# An antibody Fv on an Hpt domain: reading the interface one mutation at a time

## The starting complex

The target was an Hpt domain-containing protein from unclassified *Sphingomonas*, and the sequence shown may be only one domain of it. Hpt domains are known for passing phosphate groups along bacterial signalling relays. The binder was an antibody Fv, one heavy-chain and one light-chain variable domain. The structures and the binding outcomes in this document are computational predictions, not laboratory measurements.

Target sequence: MNEPTDLTERMRPLRARFLKRLSEDREALLVAHAGADAAALHAICHRLAGNAGLFGFTELGGAARRVEDAIVNDQEPDLRDRLIDQLLEMLTATVQDPEP

Starting design: VH: DVQLQESGPSLVKPSQTLSLTCSVTGDSVSREGWSWIRKFPGNRLEYMGFVRYNGRTYYNPSLKSRISITRDTSKNQYYLDLNSVTTEDTATYYCANRSLRYWGQGTLVTVSA VL: DIVLTQSPATLSVTPGNSVSLSCRASQSVSKFLHWYQQKSHESPRLLIKYISKLESGIPSRFSGSGSGTDFTLSINSVETEDFGMYFCQQSAHSPYTFGGGTKLEIK

Folding the sequences together gives this model.
Amino acid sequence: MNEPTDLTERMRPLRARFLKRLSEDREALLVAHAGADAAALHAICHRLAGNAGLFGFTELGGAARRVEDAIVNDQEPDLRDRLIDQLLEMLTATVQDPEP
Amino acid sequence: DVQLQESGPSLVKPSQTLSLTCSVTGDSVSREGWSWIRKFPGNRLEYMGFVRYNGRTYYNPSLKSRISITRDTSKNQYYLDLNSVTTEDTATYYCANRSLRYWGQGTLVTVSA
Amino acid sequence: DIVLTQSPATLSVTPGNSVSLSCRASQSVSKFLHWYQQKSHESPRLLIKYISKLESGIPSRFSGSGSGTDFTLSINSVETEDFGMYFCQQSAHSPYTFGGGTKLEIK
Repeated sequence: MNEPTDLTERMRPLRARFLKRLSEDREALLVAHAGADAAALHAICHRLAGNAGLFGFTELGGAARRVEDAIVNDQEPDLRDRLIDQLLEMLTATVQDPEP
Repeated sequence: DVQLQESGPSLVKPSQTLSLTCSVTGDSVSREGWSWIRKFPGNRLEYMGFVRYNGRTYYNPSLKSRISITRDTSKNQYYLDLNSVTTEDTATYYCANRSLRYWGQGTLVTVSA
Repeated sequence: DIVLTQSPATLSVTPGNSVSLSCRASQSVSKFLHWYQQKSHESPRLLIKYISKLESGIPSRFSGSGSGTDFTLSINSVETEDFGMYFCQQSAHSPYTFGGGTKLEIK
């Protein structure tokens, strides 16, 4: 039986760990973006896209997915930069107020 | 048609600042990213840096203390300034878009006393 | 810095024959490996992006392959217009770097 309260209690420590990681991910993304490090950008966005929706941050996960797709599909670097800037803005807002 | 053209001095003395202009036609400097690359004698290429659509820059760390890339959107131009040059900065300098699909002709700059 | 080692430094070939040019990275560059041609007195010309994606207008006799640290540019049936310098370039990690080049010349 998967009661909402029971599932919520079991997910709480995982959510807390994810939120702590978000601040680290934002900092890593800033560094990778400033250095134009495509491999680092891809790794960070792949992880965010895979995890954010699990904890109710569906728009954040979507933003990370768009950056990842731009890298994987070899989109123009200028489009990629715009998508990364949008993701960073969303990350900053989420770290300040971590409600889905 | 995107076209890029380098301009600037062909001779610069050691310790001076090397300043080059790239004139862009067929695209807006404010909408895209733009790069500087140089080719040394002996065919070695070096990626120097770029300016992004929003004016933020990336510089090769080996040049970071000496390089500046700026732009003037009203003239549709972007610029390279390389400070404190030595004879080892003698190279052919190219402007190019960020994806390196469109290149200027290149301009040889000699650093000599 | 990631070092891209190109071999051979010079490759002499008779037109009509096929060649392969090697580019080896000092650490993985994933798929962020690109190829350029530069003929005498010309600007570099982008041939291939992301290991194997041929640029528009580049003849189909050019192809790229490889992964991670070991990459190859192949030219099937070399034509006289193909002689010149070939460079690989990585955009995976800062700073972006070029290989030392391979000169393709007539035998």

Residues are numbered sequentially along each chain, not by an antibody scheme.

The modelled binder sat across two helical stretches of the target and the loops beside them. The heavy chain faced an acidic strip, target D78, D81 and D85, with the basic residues R80 and R82 mixed in. Heavy-chain R52 and R98 formed salt bridges with target D81, R56 with D85, and R101 with E76. Heavy-chain Y53 lay against D81 and R82 and hydrogen-bonded to D85, while F50 and Y58 covered the small residues around A36.

The light chain held the other side. Its K31 and K53 formed salt bridges with target D74, K31 also hydrogen-bonded to the backbone of I71 and V72, F32 rested on A38 and I71, and A92 made backbone hydrogen bonds with A38 and A39. This starting design was the first baseline.

## CDR-H2 against the acidic helix

The first variant carried one mutation, heavy-chain Y53E, in CDR-H2. It ranked worse than the baseline, which was kept. The tyrosine's contact with target D81 and its hydrogen bond to D85 disappeared. The glutamate gained a salt bridge with R82 but sat near D78 and D85, and repulsion between these negative charges probably outweighed the gain.

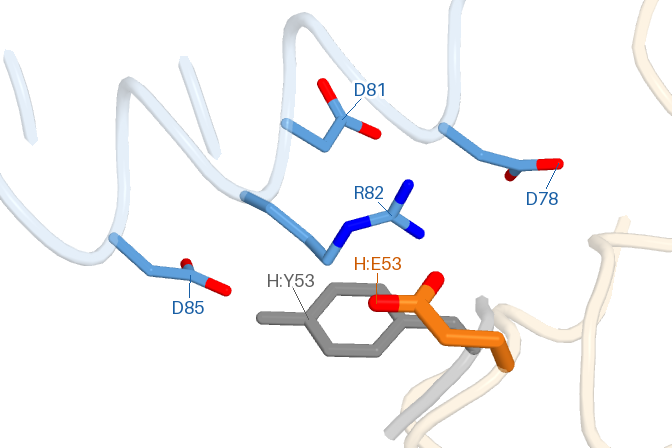
Heavy-chain Y53E, with the old side chain in gray, the new one in orange, and target D78, D81, R82 and D85 in blue. These views use one predicted model apiece and draw its polar contacts as dashes; the text follows the consensus of the predictions, so the two can differ.

The next variant combined heavy-chain Y53K and Y58G, both in CDR-H2, with light-chain S91L in CDR-L3. It was predicted to destabilize the complex, so the baseline stood. K53 reached target D78 but came close to R82, a like charge, and no longer bonded to D85. G58 had no side chain to cover G35 and A36, and L91 made only marginal contact with A38, much as the serine had. The loss of two tyrosines' contacts is a plausible cause, though the three mutations cannot be separated.

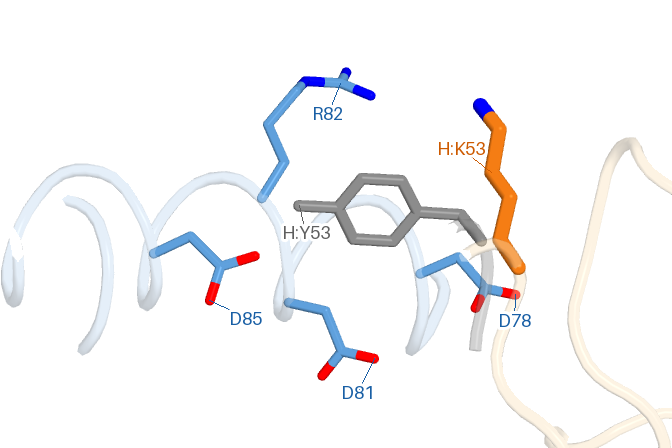
Heavy-chain Y53K near target D78, D81, R82 and D85.

Heavy-chain Y53E was then tried again, together with light-chain K53Q in CDR-L2. The pair was disfavored by the calculation, and the baseline did not change. This time E53 was modelled near target D78 without the salt bridge to R82. Light-chain Q53, being uncharged, could not replace the lysine's salt bridge with D74 and had no lasting contact of its own. Since Y53E alone had also ranked worse, the share owed to K53Q is unknown.

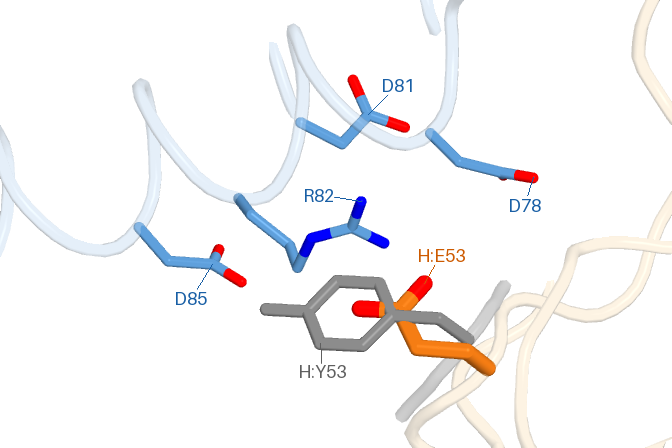
Heavy-chain Y53E, from the variant that also carried light-chain K53Q, near target D78, D81, R82 and D85.

Another variant joined heavy-chain R52H and Y58G to light-chain Y50D in CDR-L2. It ranked far worse, and the baseline was retained. Before the change, R52 bridged to target D81 and hydrogen-bonded to the backbone of H33, Y58 covered G35 and A36, and light-chain Y50 lay on D74. The model gave no reliable placement for the new complex, so its contacts cannot be read. One likely contributor is D50, which would put a negative charge where the tyrosine had met the acidic D74.

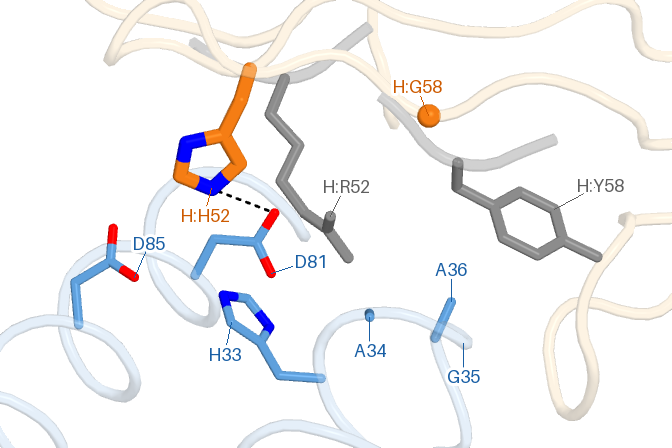
Heavy-chain R52H and Y58G near target H33, A34, G35, A36, D81 and D85.

## CDR-H1 and CDR-L3 at the edges

Next came heavy-chain R31E in CDR-H1 with light-chain H93K and S94A in CDR-L3. This variant was predicted to stabilize the complex and became the new baseline. Heavy-chain residue 31 kept its backbone hydrogen bond to target R82, and the glutamate added a salt bridge to the same arginine. K93 traded the histidine's hydrogen bond to D37 for close packing against it, and A94 formed a backbone hydrogen bond with G35. Better charge matching at R82 and D37 may explain the gain, but the three mutations arrived together.

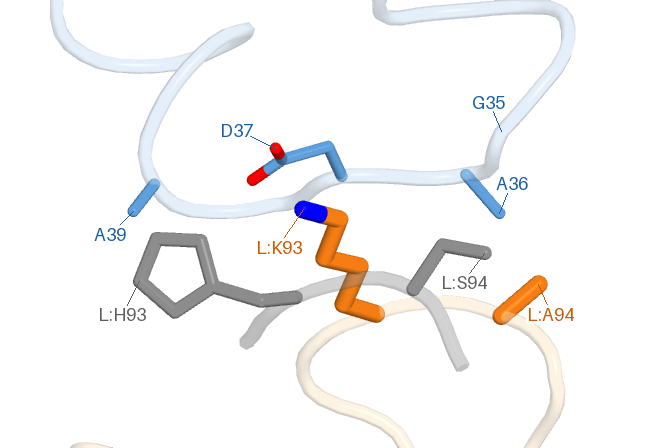
Light-chain H93K and S94A near target G35, A36, D37 and A39.

The following variant put back two of the original residues, with heavy-chain E31R and light-chain K93H, and added heavy-chain E32S in CDR-H1. It was computed to be unfavorable, and the baseline held. R31 lost the salt bridge to target R82, as expected between two positive charges, and H93 regained its hydrogen bond to D37. S32 removed a negative charge near D78 but made little contact there. The result agrees with a benefit from E31 and K93 without proving it, because E32S changed too.

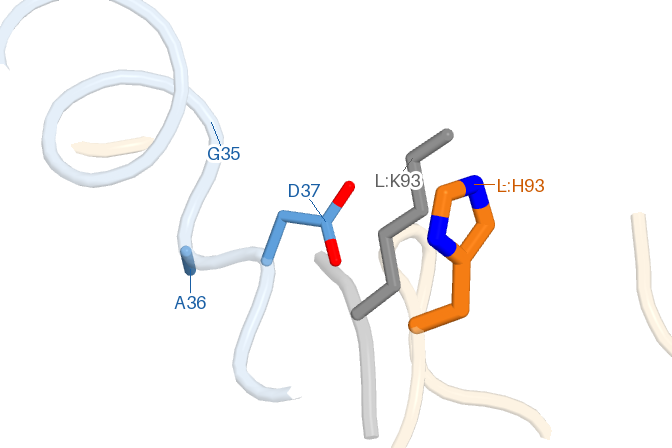
Light-chain K93H near target G35, A36 and D37.

## The light chain around target D74

Light-chain K31S in CDR-L1 was paired with A94L in CDR-L3. The variant ranked far below the baseline, which was kept. K31 had been one of the light chain's busiest residues, with a salt bridge to target D74 and hydrogen bonds to the backbone of I71 and V72. Serine is short and uncharged, so it could not offer the same salt bridge. No trustworthy pose came out of the model, however, and the bulkier L94 may have contributed as well.

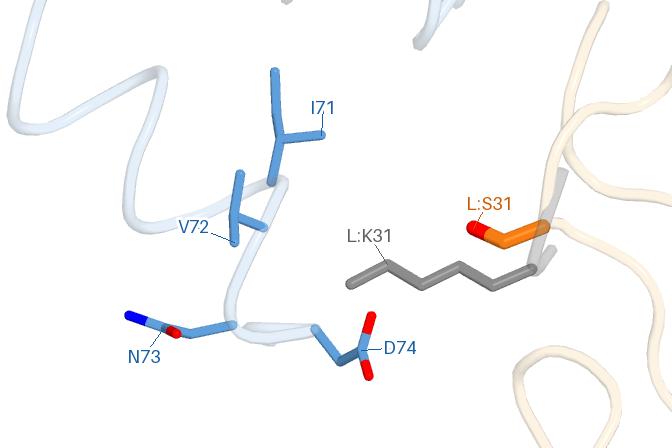
Light-chain K31S near target I71, V72, N73 and D74.

Light-chain K53N was then tested alone in CDR-L2. The calculation found it about neutral, and the baseline was left as it was. The lysine's salt bridge with target D74 gave way to a hydrogen bond from asparagine to the same residue. A polar contact seems to have been an adequate substitute here, perhaps because K31 still supplied a positive charge to D74.

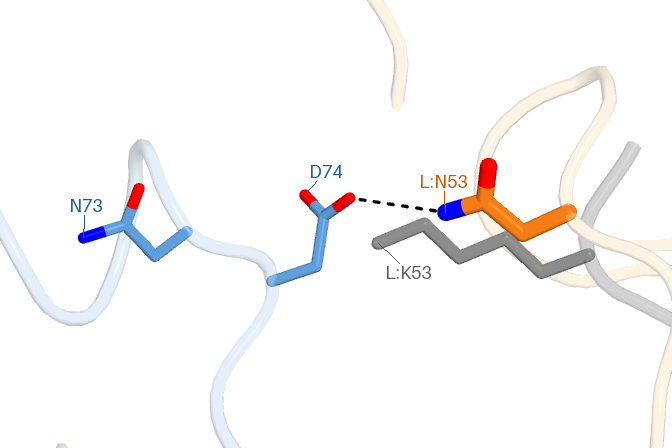
Light-chain K53N near target N73 and D74.

## Contacts shared by both chains

One variant changed heavy-chain R52N and Y53A in CDR-H2 along with light-chain Y96P in CDR-L3. It was predicted to destabilize the complex strongly, and the baseline stayed in place. R52 had held target D81 and the backbone of H33, Y53 had held D81, R82 and D85, and light-chain Y96 had covered A36. The smaller replacements could not supply the same charge or aromatic surface, which probably hurt. The new pose was too uncertain to say more.

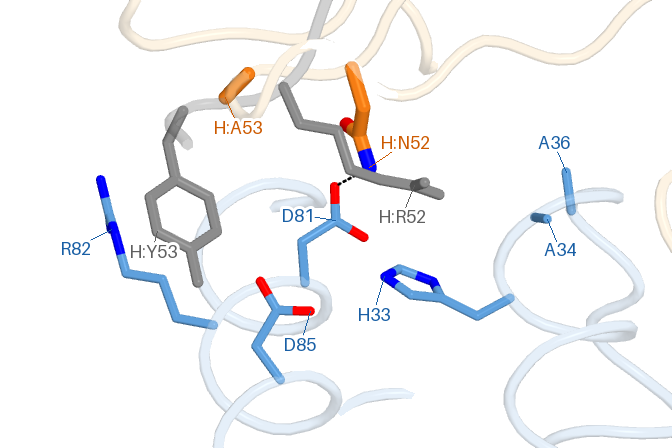
Heavy-chain R52N and Y53A near target H33, A34, A36, D81, R82 and D85.

Heavy-chain E32Y and G33K in CDR-H1 were combined with light-chain K53R in CDR-L2. The variant ranked far worse and was not carried forward. E32 had sat near target D78 with a like charge, G33 had made a backbone hydrogen bond to D78, and K53 had bridged to D74. K53R preserves charge, so the two larger side chains in CDR-H1 are the likelier source of trouble, although the model offered no dependable pose to check this.

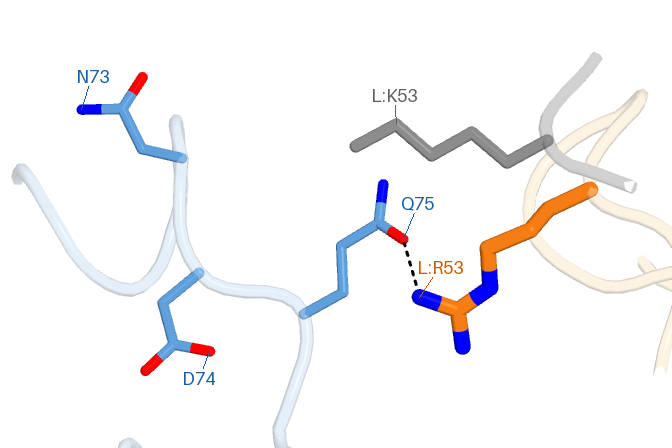
Light-chain K53R near target N73, D74 and Q75.

## CDR-L1, within the loop and at the surface

Light-chain V29I was a single mutation in CDR-L1, at a position with no lasting contact with the target. It was favored by the calculation and became the new baseline. Neither valine nor isoleucine touched the target in the model, so the contacts do not explain the improvement. The slightly larger greasy side chain may have supported the loop from within, but that is only a guess.

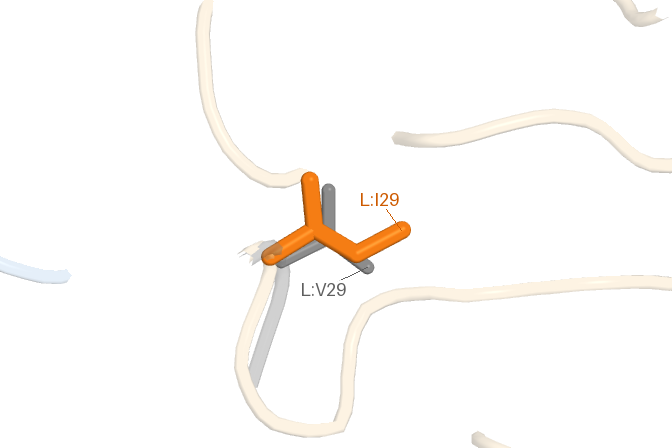
Light-chain V29I, with no target residue close enough to be drawn.

Light-chain F32V, also alone and also in CDR-L1, followed. It ranked worse, and the baseline was unchanged. The phenylalanine had rested on target A38, whereas the valine lay against D74. Light-chain K31 lost its hydrogen bond to the backbone of I71 and its packing against D74. The likely reason is that valine offers less nonpolar surface than phenylalanine and met an acidic residue instead of an alanine.

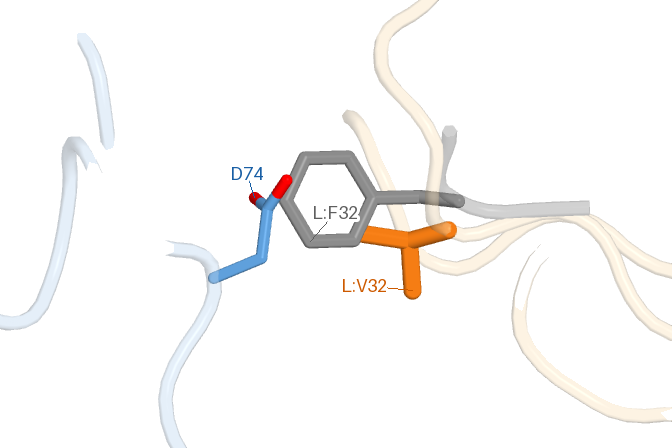
Light-chain F32V near target D74, with the old binder laid onto the new pose.

## CDR-H2 and CDR-L3 revisited

Heavy-chain Y53N was combined with light-chain Y50F in CDR-L2 and A92Y in CDR-L3. The variant was strongly disfavored, and the baseline remained. N53 only grazed target D78 and R82, losing the tyrosine's hydrogen bond to D85. Light-chain F50 still lay on D74, and Y92 kept the backbone hydrogen bond to A38 while adding contact with A39. Heavy-chain E31, though, lost both its bonds to R82. The short asparagine is a reasonable suspect, but the set was not taken apart.

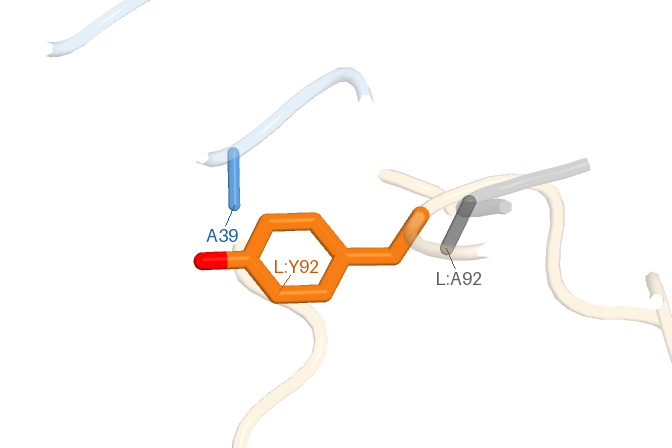
Light-chain A92Y near target A39.

Heavy-chain Y53W tested the same CDR-H2 position alone. It ranked far worse than the baseline, which was kept. Tryptophan preserved the hydrogen bond to target D85 and the contact with R82, but lost the tyrosine's packing against D81 and D85. Its greater bulk may have fitted poorly; the contact changes look modest beside so large a predicted penalty.

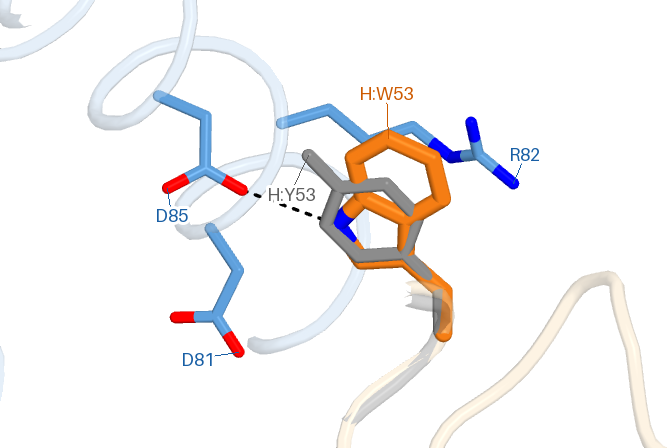
Heavy-chain Y53W near target D81, R82 and D85.

Heavy-chain E32N in CDR-H1 was then paired with light-chain A92I in CDR-L3. The pair was computed to be favorable and became the new baseline. N32 took a negative charge away from target D78, leaving only light contact. I92 kept the backbone hydrogen bond to A38 and added nonpolar contact with A39. Relief of repulsion and extra greasy surface both fit the result, and the variant does not say which mattered more.

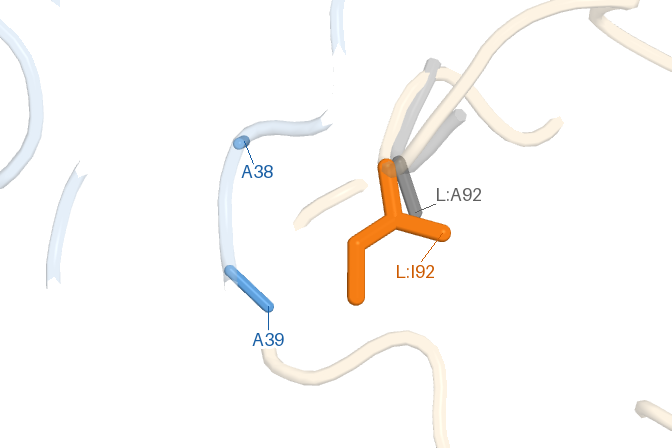
Light-chain A92I near target A38 and A39.

## CDR-L3 and the heavy-chain arginines

Light-chain K93R and Y96T, both in CDR-L3, came next. Together they were predicted to destabilize the complex strongly, so the baseline was kept. R93 kept the positive charge but made only slight contact with target D37, where the lysine had packed closely. T96 lost the tyrosine's light contact with A36 and R80. The backbone hydrogen bond between A94 and G35 also vanished, as did F32's contact with A38. Loss of tyrosine's aromatic surface may have contributed.

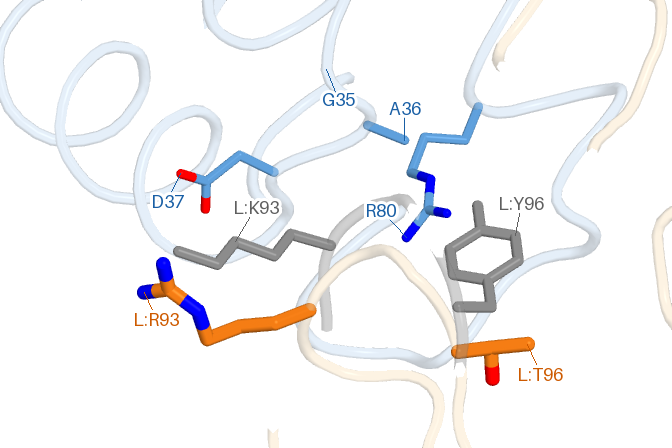
Light-chain K93R and Y96T near target G35, A36, D37 and R80.

Another light-chain pair joined K53R in CDR-L2 to I92F in CDR-L3. It ranked far worse, leaving the baseline in place. Both new residues kept their direct contacts: R53 bridged to target D74, and F92 stayed bonded to A38 and in contact with A39. The losses lay nearby, in K31's hydrogen bond to the backbone of I71 and A94's bond with G35. The larger aromatic ring may have disturbed the loop, but the contacts do not settle it.

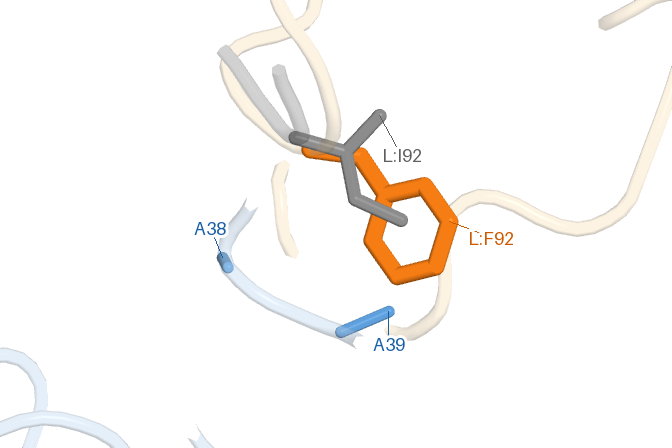
Light-chain I92F near target A38 and A39.

A further variant changed three heavy-chain residues at once: E31I in CDR-H1, R52M in CDR-H2 and R98Y in CDR-H3. It was computed to be far less favorable, and the baseline was kept. The binder was modelled in a different pose, with M52 against target E89 and M90, Y98 against E89, and I31 making a backbone hydrogen bond to Q86. Removing three charged side chains erased salt bridges with R82 and D81, which probably weakened the hold on the original site.

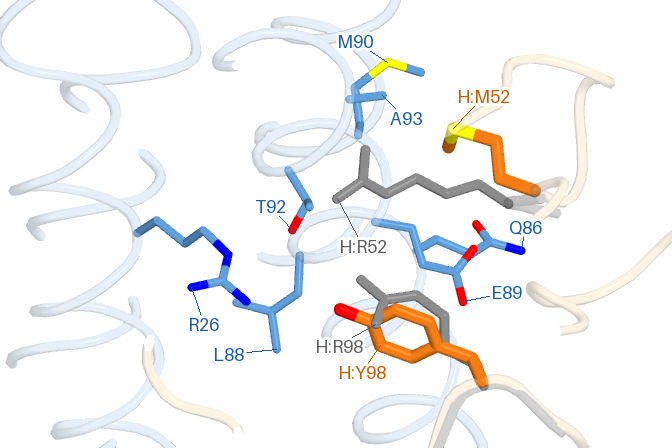
Heavy-chain R52M and R98Y near target R26, Q86, L88, E89, M90, T92 and A93, with the old binder laid onto the new pose.

That was the last variant. The overall best was the baseline set by heavy-chain E32N with light-chain A92I, which also carried heavy-chain R31E and light-chain V29I, H93K and S94A. It was predicted to rank far better than the starting design.

Final design: VH: DVQLQESGPSLVKPSQTLSLTCSVTGDSVSENGWSWIRKFPGNRLEYMGFVRYNGRTYYNPSLKSRISITRDTSKNQYYLDLNSVTTEDTATYYCANRSLRYWGQGTLVTVSA VL: DIVLTQSPATLSVTPGNSVSLSCRASQSISKFLHWYQQKSHESPRLLIKYISKLESGIPSRFSGSGSGTDFTLSINSVETEDFGMYFCQQSIKAPYTFGGGTKLEIK

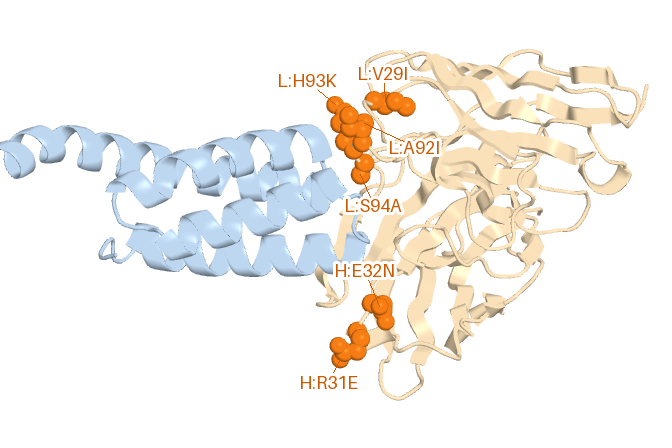
The whole final complex, with the target in pale blue, the binder in pale orange, and the side chains that differ from the start as orange spheres.

## What this target wants from a binder

The predictions favor a heavy chain that brings positive charge to the acidic strip. R52 and R98 both met target D81, and every variant that replaced either ranked far worse, though always alongside other mutations. R56 and R101 made similar salt bridges with D85 and E76 but were never tested. Heavy-chain position 53 favored tyrosine: glutamate and tryptophan each ranked worse alone, and lysine, alanine and asparagine did so in combinations. Neither charge, bulk nor a short side chain replaced it.

Charge has to follow the local pattern. Heavy-chain position 31 faces target R82, where glutamate appeared in a better-ranked set and arginine in a worse one. At position 32, near D78, asparagine belonged to a favorable pair, while serine and tyrosine came in unfavorable groups.

On the light chain, K31 is a sensible residue to keep for target D74, and F32 for A38, where valine alone ranked worse. Position 53 tolerated asparagine, so a salt bridge there seems dispensable. At position 92, isoleucine came with a gain, whereas tyrosine and phenylalanine came with large losses, which hints at a preference for a medium-sized greasy side chain. Lysine at 93, alanine at 94 and tyrosine at 96 are the best-supported choices, all with the doubt that comes from grouped mutations. V29I is a reminder that a residue making no contact with the target can still matter in the prediction.

The things to avoid, as far as the predictions show, are negative charge beside D74, D78 or D85, loss of the arginines that meet D81, and probably oversized side chains in CDR-H1 and at light-chain position 92.